The binder covers a largely helical patch on the phage tail assembly chaperone protein from Hyphomicrobiales, formed mainly by a helix near the middle of the sequence, a helix near its end, and the loop that follows. The binder is a nanobody of 116 residues, numbered sequentially rather than by an antibody scheme. All structures and binding effects described here are computed, not measured.

Target sequence: MELQFRRPDGSFVAIVNGLPYHIIEGDPLYAEAEQAGQDLPFEPVPEPVPVTLDDFRRAIQAHIDATASQRSYDSGITCASYVGSTNPTWAAEAAAFTAWRDTVWTFAHDELAKVEGGQRPQPTVDAIILELPGMAWPA

Starting binder sequence: QVQLQESGGGLVQAGGSLRLSCAASGNISIIDIMGWYRQAPGKEREFVAGIDDGETGYADSVKGRFTISRDNAKNTVYLQMNSLKPEDTAVYYCAALESSILKKYWGQGTQVTVSS

Predicted complex (target, then binder):
Amino acid sequence: MELQFRRPDGSFVAIVNGLPYHIIEGDPLYAEAEQAGQDLPFEPVPEPVPVTLDDFRRAIQAHIDATASQRSYDSGITCASYVGSTNPTWAAEAAAFTAWRDTVWTFAHDELAKVEGGQRPQPTVDAIILELPGMAWPA
Amino acid sequence: QVQLQESGGGLVQAGGSLRLSCAASGNISIIDIMGWYRQAPGKEREFVAGIDDGETGYADSVKGRFTISRDNAKNTVYLQMNSLKPEDTAVYYCAALESSILKKYWGQGTQVTVSS
């Protein structure tokens, strides 16, 4: 057993038979790890994967598609395709949806400009989705 | 499915206060974040305030006047609206976000009218 790290919860990380092993209280190896491992460094916290502009774009698109599905359209593109529909309900829904989608991307681009200009810290994905204008479907 | 029911709207004079409530029911375990939006006639539905596990956010137009809070035991979110102005007149909607699929759920809205 090659002890590597300790954790704040009192457990240990080791290499056992060449493989990573997590030693928790109640494990047969715990007594040995506790005796030998009190001076080990804490396990390093991995650096989080950065949230990219593409991650924000994909999340906004997913929200647009989820919004369309509330009226049984398969996607935002499917909903928008009804703009010229001979069914007046579908045409009205497509027109309202397309207009809303434009306000969403306008808002997103404006907020990106604020982040790039130092006027706001980068938000989380959830915060941006929450702040987007709401879709109001025609009656 | 998630159902949201707003209450507490009404007519109030400028400078007055109202407290809105939104009770969530149905499959509430999927709801991560709740918020308030408003829509005046001819305008888009705009974000007003949101709450996520005690963290709050506000539109600039309402900061310092409106306070969002949540009673997790009742699955209810509140909007305390103070120092009301005629431009606050709108239908106020409760919304809930299911973060895993990025879907917002909406209530039916409650009318707030602020007279001069």
């Amino acid at each position: 057993m090659e002890l590597q790290f300790r954790r704040p919860d009192g457990s240990f990380v080791a290499i056992v038979n060449g493989l990573p092993y997590h030693i928790i209280e109640g494990d047969p190896l715990y007594a040995e790890a506790e005796q030998a491992g009190q001076d080990l460094p804490f396990e390093p916290v991995p650096e989080p994967v950065p949230v990219t502009l593409d991650d924000f774009r994909r999340a906004i698109q997913a929200h647009i598609d989820a919004t369309a599905s509330q009226r049984s359209y398969d996607s935002g593109i499917t909903c928008a395709s009804y703009v010229g529909s001979t069914n007046p309900t579908w045409a009205a829904e497509a027109a309202a949806f397309t207009a809303w989608r434009d306000t969403v991307w306008t808002f997103a681009h404006d907020e990106l400009a604020k982040v790039e200009g130092g006027q706001r810290p980068q938000p989380t994905v959830d915060a941006i989705i929450l702040e987007l204008p709401g879709m109001a479907w025609p009656a | 499915q998630v159902q949201l029911q707003e209450s507490g709207g009404g007519l109030v004079q400028a400078g007055g206060s109202l407290r809105l409530s939104c009770a969530a029911s149905g499959n509430i375990s999927i709801i991560d974040i709740m918020g308030w939006y408003r829509q005046a006639p001819g305008k888009e539905r705009e974000f007003v305030a949101g709450i996520d596990d005690g963290e709050t956010g506000y539109a600039d137009s309402v900061k310092g006047r409106f306070t969002i809070s949540r009673d997790n035991a009742k699955n209810t979110v509140y909007l305390q609206m103070n120092s009301l102005k005629p431009e606050d007149t709108a239908v106020y909607y409760c919304a809930a976000l299911e973060s895993s699929i990025l879907k917002k759920y909406w209530g039916q809205g409650t009318q707030v009218t602020v007279s001069s």

Each candidate is made from, and compared with, the best design so far, called the reference. Mutations always refer to the binder.

The first candidate, L102->I, is predicted to impair binding severely. In the reference, this CDR3 leucine rests against target A59 and H63, and its backbone hydrogen-bonds to H63. The isoleucine variant has no reliable bound model. The two side chains are equally large, so the likely problem is shape: isoleucine branches next to the backbone and may distort the loop.

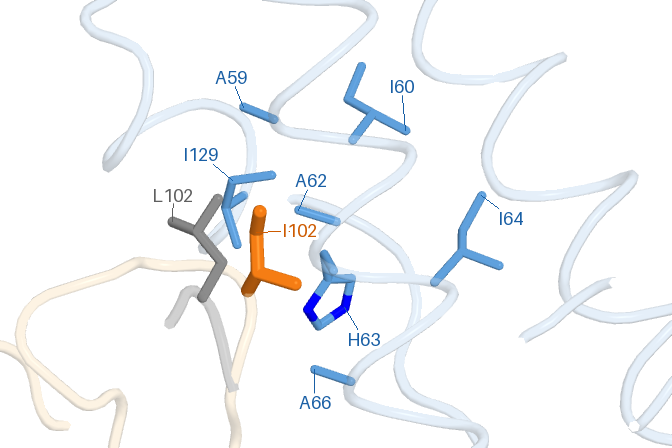
L102->I laid onto the reference pose near target A59 and H63, with the old side chain gray, the new one orange and target residues blue. In every panel, a dashed line is a polar contact in that particular model; only those that persist from model to model count as bonds in the text.

Once L102->W is introduced, the binder is expected to bind far more loosely. The same contacts with target A59 and H63 are at stake, and again the binder cannot be placed with confidence. The fused rings of tryptophan may need more room than this site offers.

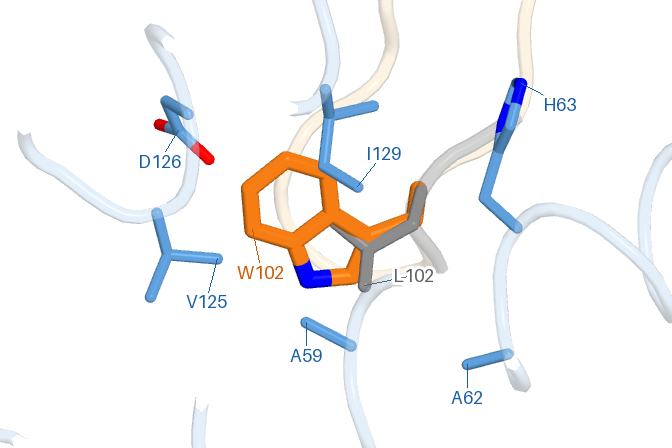
L102->W laid onto the reference pose, among target A59, H63, V125 and I129.

For K104->Q, the computed verdict is much worse binding. K104 of CDR3 lies against target H63, I129 and L130 and hydrogen-bonds to the backbone of I129 and L132, while its own backbone bonds to target Q70. Glutamine yields no dependable pose. Being shorter and neutral, it probably cannot replace an ammonium group that engages exposed carbonyls at the end of a helix.

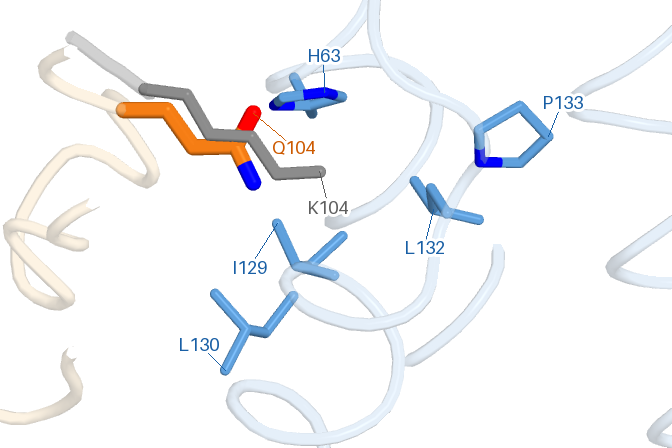
K104->Q with target H63, I129, L130 and L132.

The K103->R mutation seems, in the prediction, to help. The CDR3 lysine only leans on target Q70, whereas arginine keeps that contact and adds a hydrogen bond to target S69. Its longer reach and broad hydrogen-bonding head plausibly suit this polar part of the helix. This candidate becomes the reference.

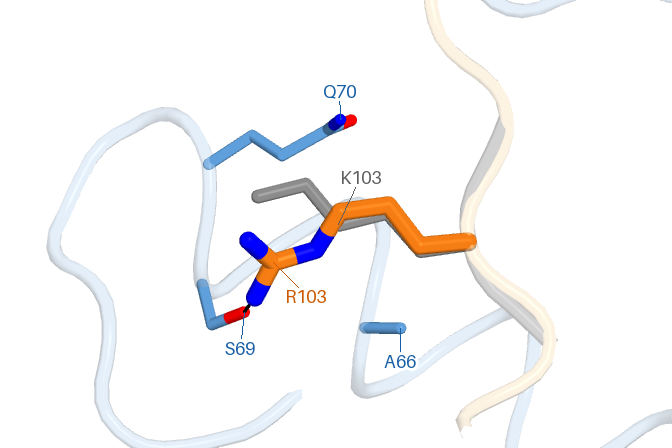
K103->R beside target A66, S69 and Q70.

Set against the new reference, L97->H/R103->Q/K104->F is far inferior in predicted binding. Before mutation, binder L97 packs against target D126 and I129, R103 meets target S69 and Q70, and K104 bonds to the target backbone. Afterward, no trustworthy pose emerges. Phenylalanine cannot make the side-chain hydrogen bonds of lysine, which is a likely contributor, but the three effects cannot be separated.

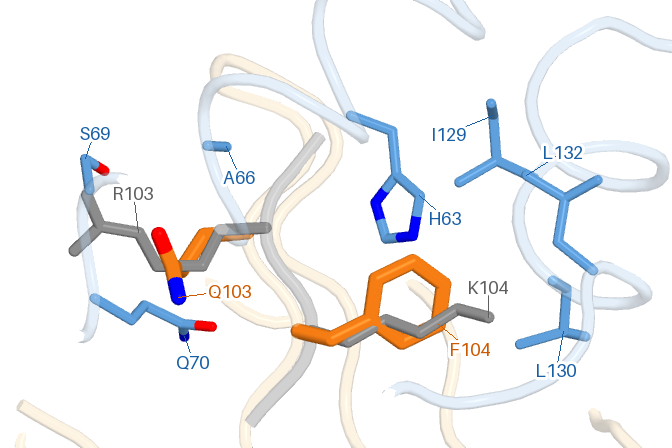
R103->Q and K104->F laid onto the reference pose, near target H63, S69, Q70 and I129.

With I33->G, the binder is predicted to hold the target much more firmly. The CDR1 isoleucine presses on target D126 and L130, while glycine only grazes L130, and binder L97 now packs against that leucine. One reading is that isoleucine crowds the site, so that removing it lets target L130 settle against CDR3. A side chain in contact is thus not necessarily a useful one. G33 is carried forward with R103.

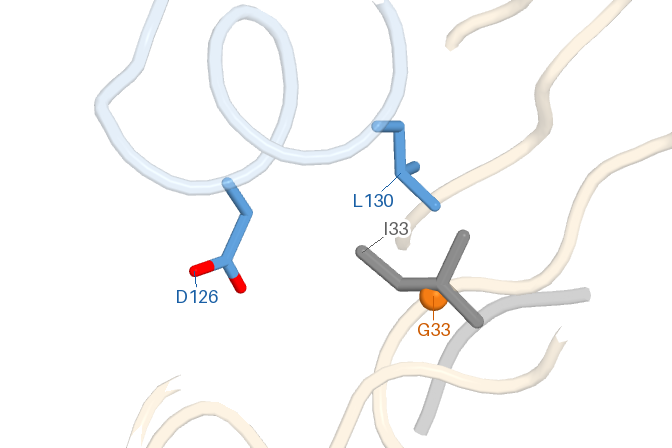
I33->G next to target D126 and L130.

S99->H is a probable impairment according to the computation. The CDR3 serine hydrogen-bonds to target D126, and histidine both bonds to and packs against the same aspartate. These contacts do not explain the loss, although a small hydroxyl may be easier to accommodate than a ring. Serine stays.

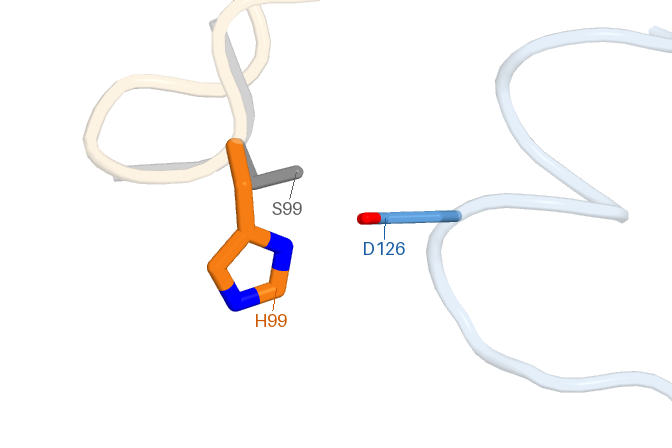
S99->H facing target D126.

Once E55->D is made, the binder is expected to bind about as before. Neither acid at this CDR2 position has a lasting contact with the target, so shortening the side chain while keeping its charge presumably changes little. The reference retains E55.

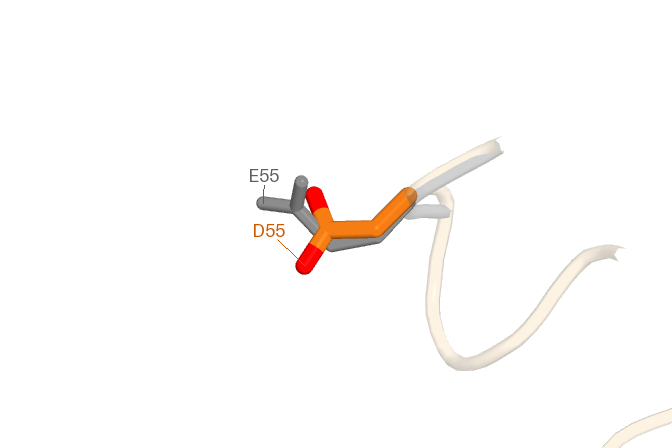
E55->D, with no target residue close enough to be drawn.

The predicted verdict on I101->V/R103->E/K104->N is much weaker binding. In the reference, I101 of CDR3 brushes target A62 and A66, R103 lies on target Q70 but no longer bonds to S69, and K104 keeps its hydrogen bonds. The variant cannot be positioned reliably. Losing both positive charges and the reach of K104 is a plausible cause, though no single mutation can be blamed.

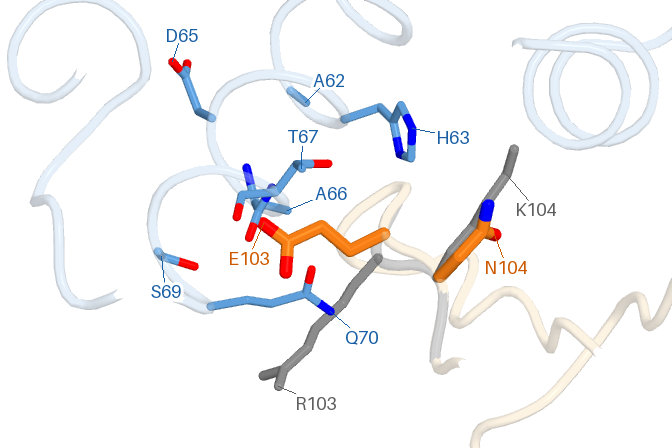
R103->E and K104->N laid onto the reference pose, along target H63, A66, S69 and Q70.

The G50->S/G57->A/I101->L combination appears to help modelled binding. Neither CDR2 glycine has a steady partner on the target. After mutation, S50 packs against target L130 and A57 lightly touches target E131, while L101 skims target A62 and A66 just as isoleucine does. Fuller enclosure of L130 is an attractive explanation, but the gain belongs to the set. All three mutations enter the reference.

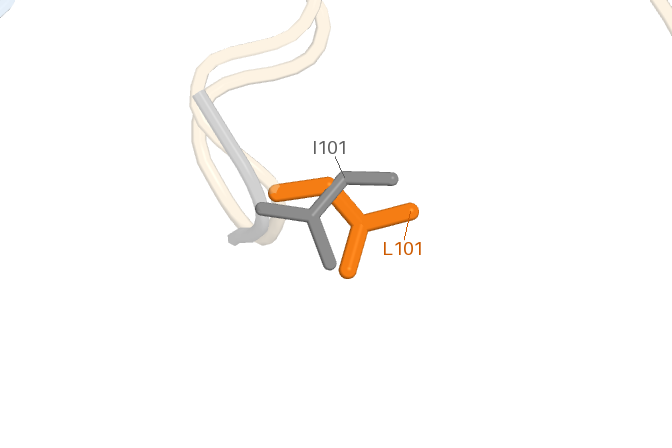
I101->L, shown with no target residue near enough to be drawn.

Compared with this reference, A57->W is computed to be inferior. The faint contact of alanine with target E131 gives way to packing against target R120, P121, P123 and A127. The larger footprint does not account for the result; fitting a bulky ring at the rim may cost more than it returns. Alanine is kept.

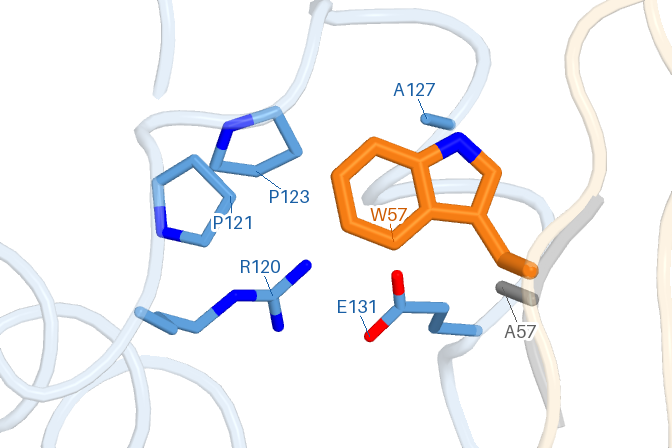
A57->W among target R120, P121, P123, A127 and E131.

With R103->V, the binder is predicted to hold the target far less firmly. Arginine packs against target Q70, and valine against both A66 and Q70, so lost contact is not the evident cause. The position may prefer a long, positively charged side chain, or branching beside the backbone may disturb neighboring binder residues L102 and K104.

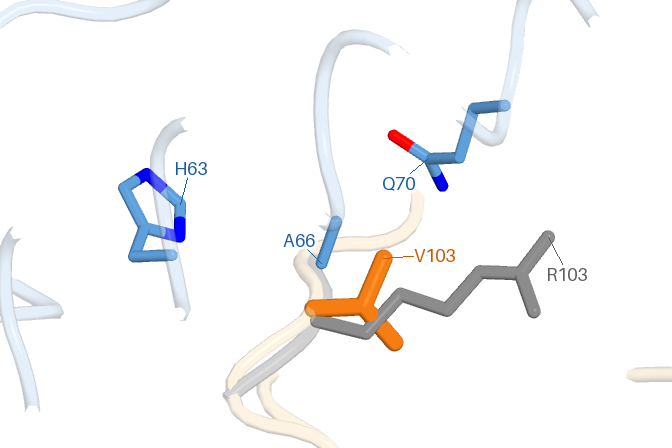
R103->V beside target H63, A66 and Q70.

G35->K/L101->Y/Y105->D is computed to be a severe impairment. The original residues make only glancing contacts: G35 of CDR1 with target L130, L101 with target A62 and A66, and Y105 of CDR3 with target Q70. No convincing bound arrangement is found for the variant. A lysine might intrude on the nonpolar surroundings of target L130, but the other mutations could equally be responsible.

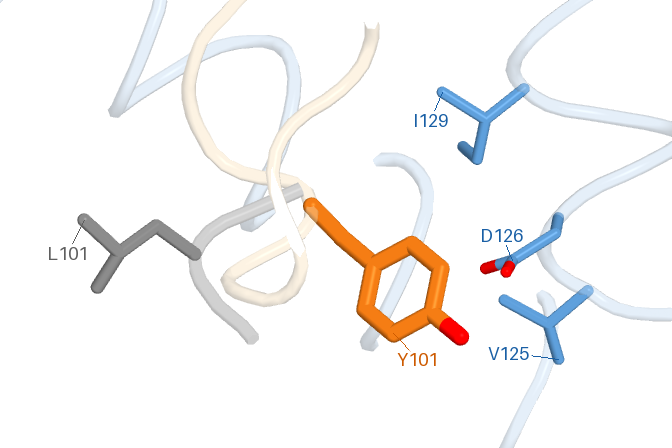
L101->Y laid onto the reference pose, near target V125, D126 and I129.

Once L102->F is in place, the binder is expected to bind much as before. Phenylalanine preserves the packing against target A59 and H63 and the backbone hydrogen bond to H63, and it also reaches target A62 and V125, without evident benefit. It may fit because, like leucine, it is unbranched next to the backbone, and it is smaller than tryptophan. Leucine remains in the reference.

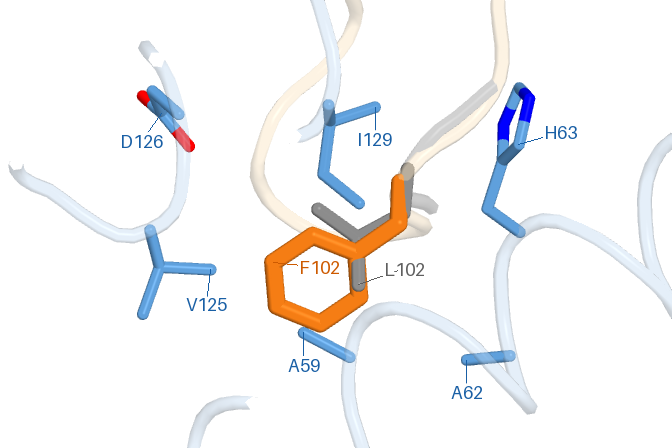
L102->F among target A59, A62, H63 and V125.

Set against the reference, the reversion R103->K is indistinguishable in predicted binding. Both side chains simply rest on target Q70. The earlier advantage of arginine came with a hydrogen bond to target S69 that is now absent, which suggests that its value depends on the rest of the interface. R103 is retained.

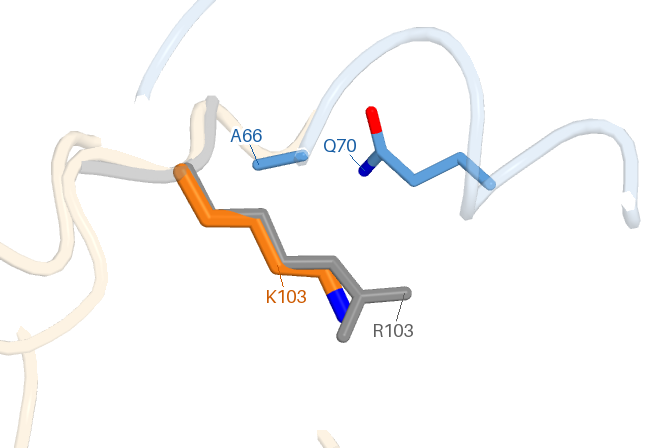
R103->K beside target A66 and Q70.

The best design overall carries I33->G/G50->S/G57->A/I101->L/K103->R. Its predicted binding is far better than that of the starting design, and its interface is modelled with confidence.

Final binder sequence: QVQLQESGGGLVQAGGSLRLSCAASGNISIIDGMGWYRQAPGKEREFVASIDDGETAYADSVKGRFTISRDNAKNTVYLQMNSLKPEDTAVYYCAALESSLLRKYWGQGTQVTVSS

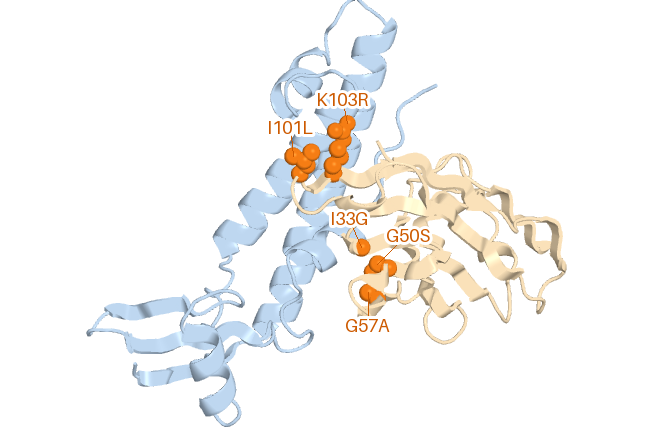
The whole final complex, with the target pale blue, the binder pale orange and side chains that differ from the start as orange spheres.

The predictions favor a binder that surrounds target L130 without crowding it. Binder Y37, F47, S50, D52 and L97 all pack against this leucine, and position 33 does much better as glycine than as isoleucine. The framework extends the interface through residues that no candidate tests: Y37 hydrogen-bonds to the backbone of target L130, E44 to target T103, and the backbone of R45 to that of target G134, against which binder W106 also rests. Binder D32 and D52 lie near the like charge of target D126, a possible liability that is also untested.

In CDR3, the predictions favor lysine at 104 to reach the target backbone at I129 and L132, arginine or lysine at 103 over target Q70, leucine or phenylalanine at 102 against target A59 and H63, and serine rather than histidine at 99 to bond with target D126. They argue against replacing K104, against valine at 103, against isoleucine or tryptophan at 102, and against tryptophan at 57. On this surface, side chains of suitable shape and charge appear to matter more than additional contact.